# Mutating a minibinder against centromere protein X

Target, bovine centromere protein X: MEETGAVFRKELVSKLLHLHFKDKKTKVSGDALQLVAELLKIFVVEAAIRSVRQAQAEGLAHVDVEQLEKVLPQLLLDF

Starting binder: DRREEVGAGARLFLSLLEPALDDEELIREVVESTREIFAEMLGPERAEEHARVFERHVREVLERRRRAQ

This is the structural model for those sequences.
């Protein structure tokens, strides 16, 4: 089970969410910001995991951007 | 389950970035967070390139959606 320290900061998530709100006084709880941040990270991590799997299938020692370019269209179509 | 979480993350990523595409500072912050995750998962030396490719594909999807409307 991998654990990473890198995260989408709550302040960034809040900034992004407020672009959708017409009412600047709308508040988003810290727990909701954390959940969104976790979901954003899960998506980026999945892209990395699929890139590693693609490189392994190709017999490569390193994951290059070519592997990400192969898996991203498929990942985005799954949703 | 994990598939549902990945799907929710993908939809959130697309939805949150769509109104932000012209905000250079916000996009830079998103790309930096993405790079940090790629650095931990794939190694620091290739993370910058992966983050740029990731952002480019997300941007292309969002631009395609705008044209389809």
């Amino acid at each position: 089970m991998e654990e990473t320290g890198a995260v989408f900061r709550k302040e960034l998530v809040s900034k992004l969410l407020h672009l959708h709100f017409k009412d600047k006084k709308t508040k988003v709880s810290g727990d909701a910001l954390q959940l969104v941040a976790e979901l954003l990270k899960i998506f980026v991590v999945e892209a990395a995991i699929r890139s590693v799997r693609q490189a392994q299938a190709e017999g490569l020692a390193h994951v290059d951007v070519e592997q990400l370019e192969k898996v991203l269209p498929q990942l985005l179509l799954d949703f | 389950d994990r598939r549902e979480e990945v799907g929710a993350g993908a939809r959130l990523f697309l939805s949150l970035l769509e109104p932000a595409l012209d905000d250079e500072e916000l996009i830079r912050e998103v790309v930096e967070s993405t790079r940090e995750i790629f650095a931990e998962m794939l190694g620091p030396e290739r993370a910058e390139e992966h983050a740029r490719v990731f952002e480019r594909h997300v941007r292309e999807v969002l631009e395609r959606r705008r044209r389809a409307q």

All structures and effects on binding here come from a prediction model, so they are plausible estimates, not measurements.

## V6Y/L12V/F13I/L42S

Q: What does V6Y/L12V/F13I/L42S do to the starting binder, the first parent?

A: It is expected to reduce affinity sharply and is discarded. In binder helix 1, Ile13 keeps target Leu40 and Phe43 but loses Phe8 and Val44, while Val12 trades target Leu39 for Leu40. In helix 2, Ser42 gives up target Ala48 and Val63. The lost hydrophobic packing probably outweighs a new hydrogen bond from Tyr6, in the binder's opening loop, to target Glu46.

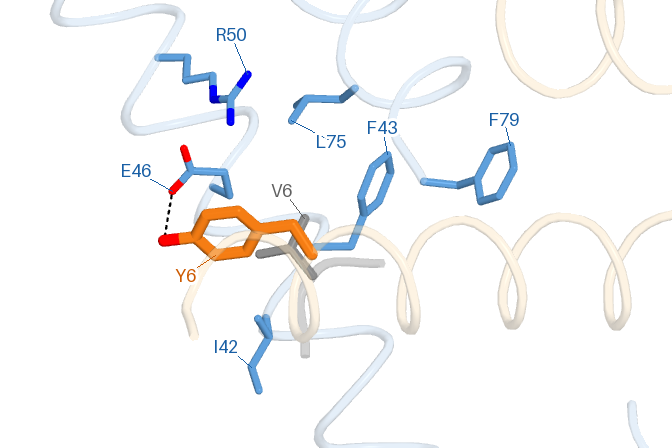
V6Y, with the old side chain gray, the new one orange, and target residues including Ile42, Glu46 and Phe79 blue. Throughout, dashed lines are the polar contacts of just the one model drawn; the text goes by what most predictions agree on, which may be fewer bonds.

## R3A/V6F/H50F/H57Q

Q: How does R3A/V6F/H50F/H57Q compare with the parent?

A: Predicted affinity is about the same, so the parent stays. In helix 3, Phe50 adds target Ser51 and Val63, while Gln57 loses target Glu69. In the loop, Ala3 meets target Phe79 as Phe6 leaves it, and binder Arg2 loses its salt bridge to target Glu46. Gains and losses may cancel.

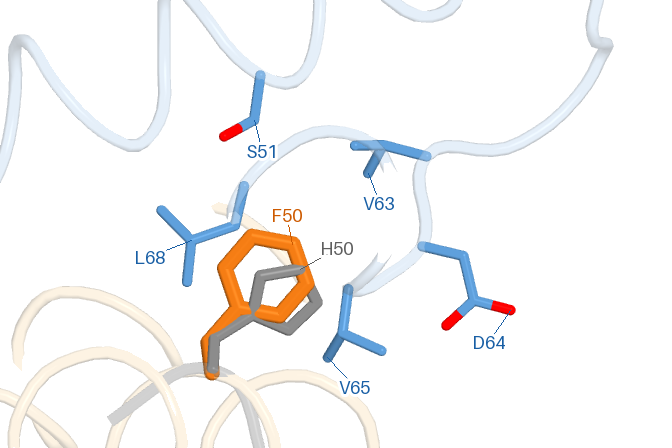
H50F among target Ser51, Val63, Asp64, Val65 and Leu68.

## R3D/G9A/H57F

Q: What follows from R3D/G9A/H57F?

A: The model finds binding about equally likely, and the parent remains. Ala9 gives helix 1 a methyl group against target Ile42 and Phe43, but Phe57 merely keeps histidine's partners. Asp3, like the arginine it replaces, hardly reaches the target.

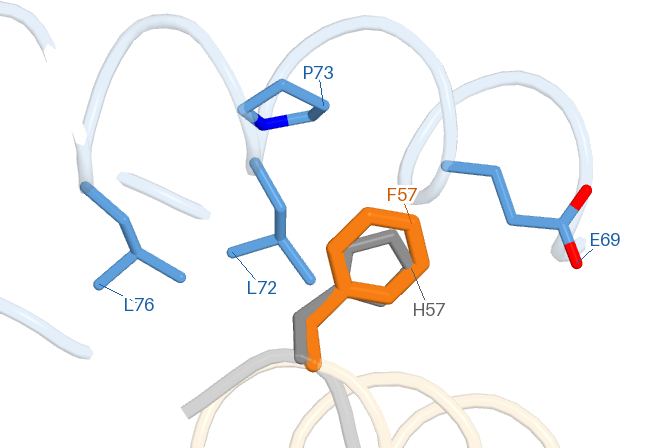
H57F beside target Glu69, Leu72, Pro73 and Leu76.

## L26Y/I37M/H57L

Q: How does the L26Y/I37M/H57L mutant fare?

A: It is expected to leave affinity essentially unchanged and is not kept. In helix 2, Tyr26 adds target Leu16 and Met37 adds target Val7, but binder Val30 loses target Leu12 and Leu16. Leu57 exchanges target Pro73 for Leu68. Packing seems mostly redistributed.

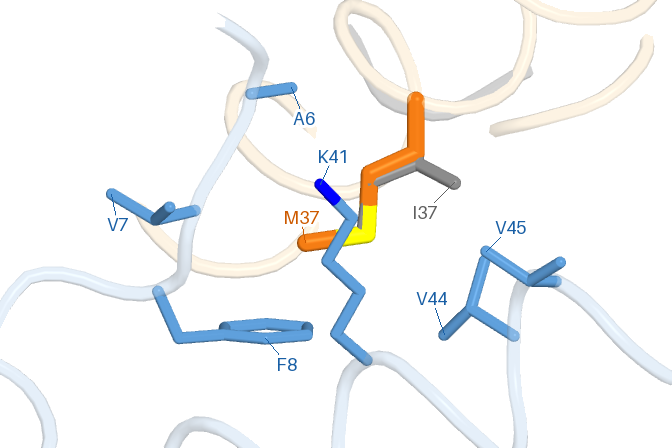
I37M with target Ala6, Val7, Phe8, Lys41 and Val44.

## G9L/F38Q/E40L

Q: What is the effect of G9L/F38Q/E40L?

A: These mutations are expected to hurt, so the parent stays. Leu9 settles against target Leu39, Ile42 and Phe43. In helix 2, however, Gln38 loses target Ala48 and puts a polar group where a ring covered nonpolar surface, although it hydrogen-bonds to target Val44's backbone. Leu40 cannot make glutamate's hydrogen bonds to the target backbone at Gly5 and Ala6. Either loss could be responsible.

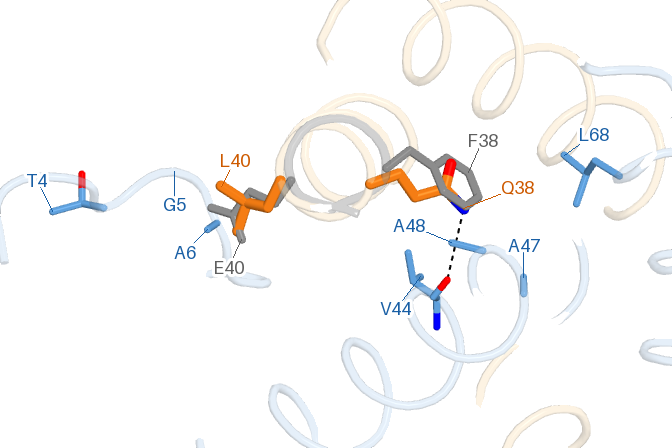
E40L and F38Q near target Thr4, Gly5, Ala6, Val44 and Ala48.

## V6Y/A8P/H50F

Q: Where does V6Y/A8P/H50F leave the binder?

A: It is slightly more likely to bind, by the model, and this mutant becomes the parent. Phe50 keeps target Asp64, Val65 and Leu68 and again adds Ser51 and Val63, so the larger ring plausibly suits this largely nonpolar patch. Tyr6 loses target Phe79 and Pro8 leaves target Leu39, while binder Leu14 gains target Leu76. H50F also appeared in a neutral mutant, so it cannot take sole credit.

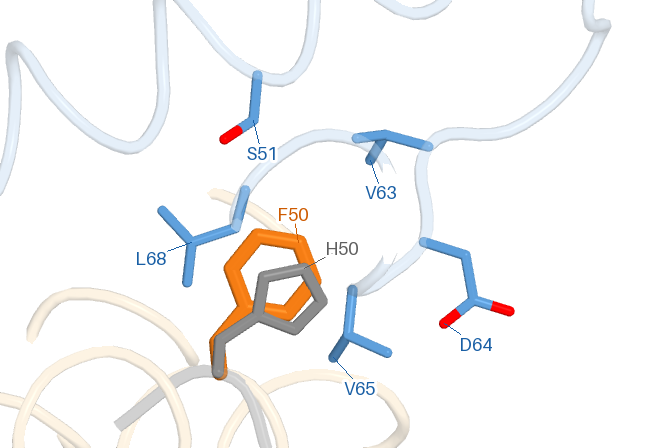
H50F with target Ser51, Val63, Asp64, Val65 and Leu68.

## S15A/S33D/T34V/H57Q

Q: What does S15A/S33D/T34V/H57Q do to this parent?

A: It is expected neither to help nor to hurt, and is set aside. In helix 2, Asp33 gains a salt bridge and a hydrogen bond with target Arg9, and Val34 adds target Phe8. Ala15 preserves the backbone hydrogen bond to target His20. Possibly offsetting the gains, Gln57 loses target Pro73 and binder Phe13 loses target Phe8.

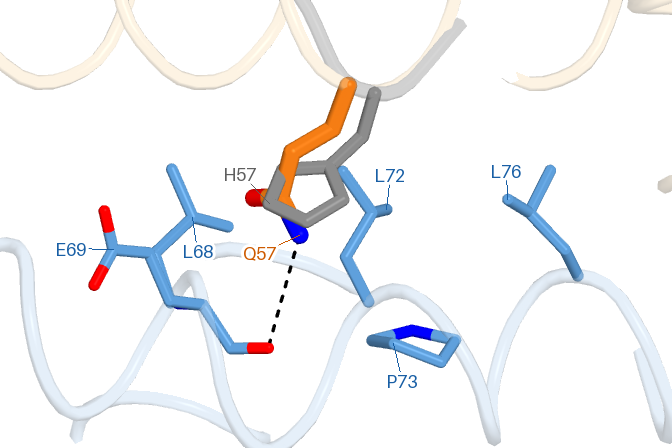
H57Q near target Glu69, Leu72 and Pro73.

## S15L/L42F/E49N/V53Y

Q: How does S15L/L42F/E49N/V53Y turn out?

A: Affinity is expected to fall, and the mutant is dropped. Leu15 rests on target His20, Phe42 adds target Val52 and Val63, and Tyr53 in helix 3 adds target Leu72. Yet Asn49 mostly lets go of target Val65, and binder Phe13, Leu14 and Leu17 lose contacts. The added bulk may shift how helix 1 sits.

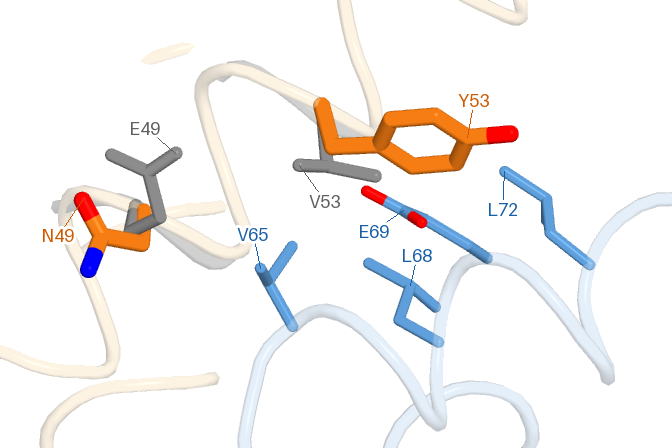
V53Y and E49N beside target Val65, Leu68, Glu69 and Leu72.

## L16V/S33D/E49R/H57M

Q: What comes of L16V/S33D/E49R/H57M?

A: Predicted affinity holds about level, leaving the parent in place. Asp33 pairs with target Arg9, and Arg49 leaves target Val65 for a salt bridge with target Asp64. Perhaps balancing this, the shorter Val16 loses target Leu17 and Leu40, and Met57 lacks histidine's hydrogen bond to target Glu69.

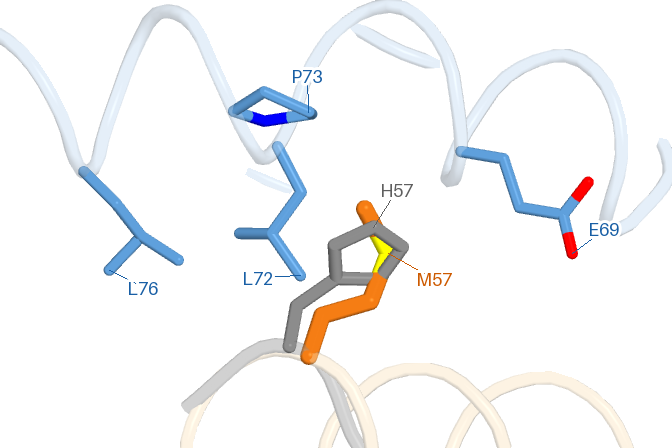
H57M with target Glu69, Leu72, Pro73 and Leu76.

## G9F/L14M/A20F/T34V

Q: How does the binder respond to G9F/L14M/A20F/T34V?

A: By the model it is less likely to bind, so the parent stands. Phe9 spreads over target Leu39, Leu40, Phe43 and Phe79, Phe20 covers target Leu16 and Leu19, and Val34 adds target Phe8. But Met14 loses target Leu76, and binder Ala10 and Leu12 lose partners that Phe9 now touches. That ring may be displacing its helix 1 neighbors.

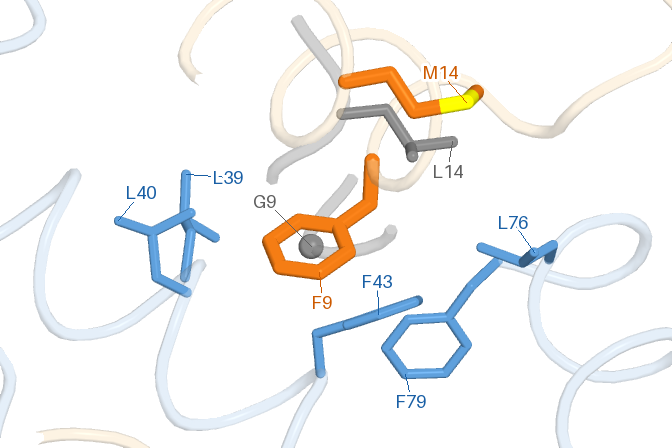
G9F and L14M among target Leu39, Leu40, Phe43, Leu76 and Phe79.

## I27M/S33D/T34V/H57Q

Q: What happens with I27M/S33D/T34V/H57Q?

A: It is expected to enhance affinity and becomes the parent. Asp33 adds a salt bridge to target Arg9 and a hydrogen bond to its backbone. Val34, with a methyl replacing threonine's hydroxyl, touches target Phe8 as well as Val44. Gln57 hydrogen-bonds to target Glu69's backbone, and binder Gly7 and Gly9 bond backbone to backbone with target Leu76 and Phe79.

The same mutations were neutral with S15A in place of I27M. Position 27 makes no lasting target contact before or after, so the contacts do not clearly explain the difference.

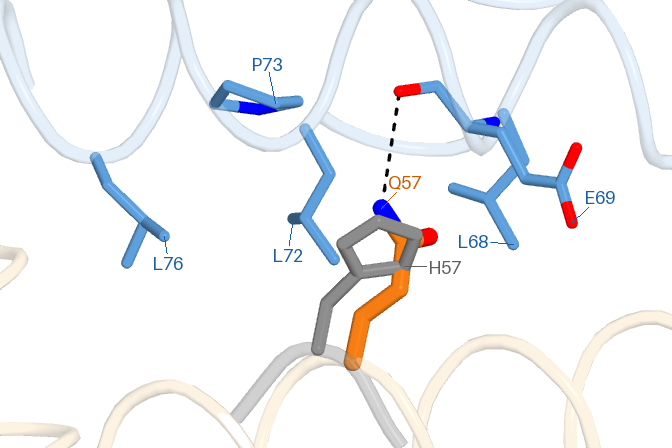
H57Q alongside target Leu68, Glu69, Leu72 and Pro73.

## E4P/Y6W/E49R/Q57E

Q: How does E4P/Y6W/E49R/Q57E compare with this parent?

A: The combination is expected to hurt and is not adopted. Glu57 replaces a hydrogen bond with a negative charge near target Glu69, a likely source of repulsion. Trp6 only grazes target Leu76, where tyrosine sat snugly. Pro4 meeting target Leu77 and Arg49 pairing with target Asp64 apparently cannot compensate.

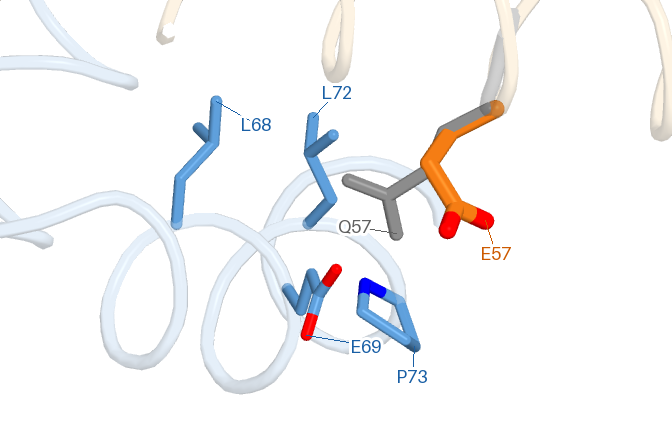
Q57E near target Leu68, Glu69, Leu72 and Pro73.

## Y6V/V34T/R52E/Q57H

Q: What about Y6V/V34T/R52E/Q57H, which restores three starting residues and reverses a charge?

A: A slight reduction in affinity is expected, and the parent is retained. Val6 moves from target Leu76 to Glu46 and Phe79, and binder Gly7 and Gly9 lose their backbone hydrogen bonds. Thr34 loses target Phe8, while His57 regains target Pro73. Position 52 in helix 3 stays off the interface, though an effect of its charge cannot be excluded.

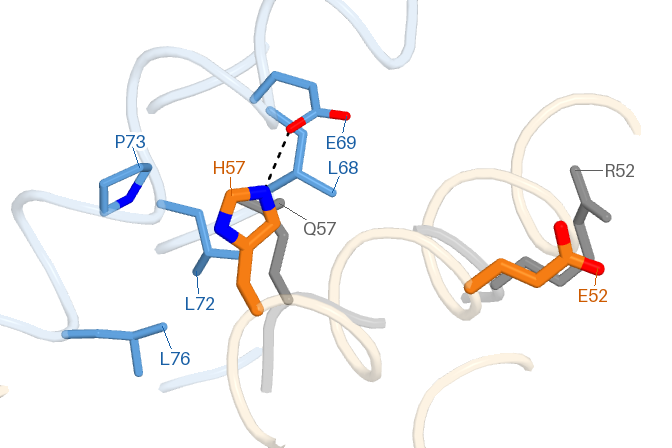
Q57H and R52E, with target Glu69, Leu72, Pro73 and Leu76.

## L16V/E36Q/E48P/E49R

Q: What results from L16V/E36Q/E48P/E49R?

A: It is expected to help slightly and is kept. Arg49 forms a salt bridge with target Asp64, this time retaining target Val65. Val16 keeps target Leu16, Leu17 and Leu40 and adds Val36, but loses a backbone hydrogen bond to target His20. Gln36 only brushes target Ala6, and Pro48 has no stable target partner. L16V and E49R also occurred in a neutral mutant, so any benefit seems to depend on context.

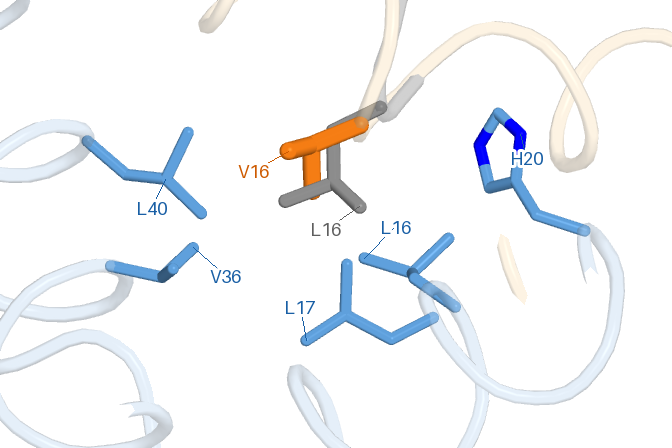
L16V among target Leu16, Leu17, His20, Val36 and Leu40.

## The resulting design and what the target wants

The best design carries V6Y/A8P/L16V/I27M/S33D/T34V/E36Q/E48P/E49R/H50F/H57Q. By the model, it is far more likely to bind than the start, and its interface is predicted with confidence.

Final binder: DRREEYGPGARLFLSVLEPALDDEELMREVVEDVRQIFAEMLGPERAPRFARVFERQVREVLERRRRAQ

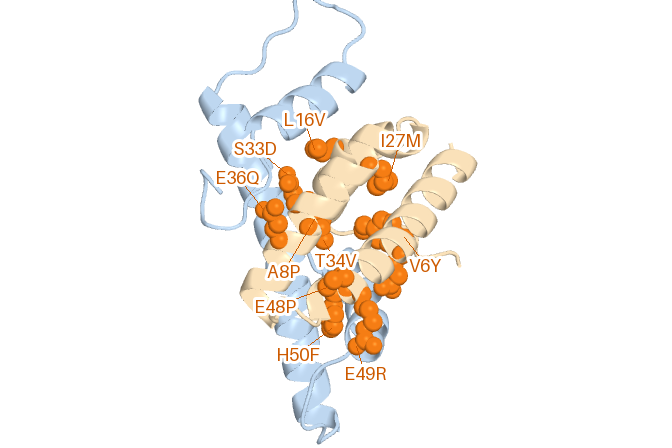
The final complex, with the target pale blue, the binder pale orange and side chains that differ from the start as orange spheres.

The predictions favor a hydrophobic face across all three binder helices, although no mutation was tested alone. Binder Phe13 and Val16 cover the region around target Leu40. Binder Val34, Ile37, Phe38 and Leu42 line target Phe8, Val44 and Ala48, while binder Phe50 and Val53 cover target Val65 and Leu68.

Around that face, they favor matched polar groups: aspartate at 33 for target Arg9, glutamate at 40 for target Lys41, arginine at 49 for target Asp64, and an uncharged residue such as glutamine at 57. Binder Tyr6 and the backbones of Gly7 and Gly9 hold the target's C-terminal end.

The mutants predicted to lose affinity suggest avoiding smaller or polar replacements at binder positions 13, 38 and 42, a nonpolar residue at 40, a negative charge at 57, and bulk that gains contacts at the expense of existing helix 1 packing.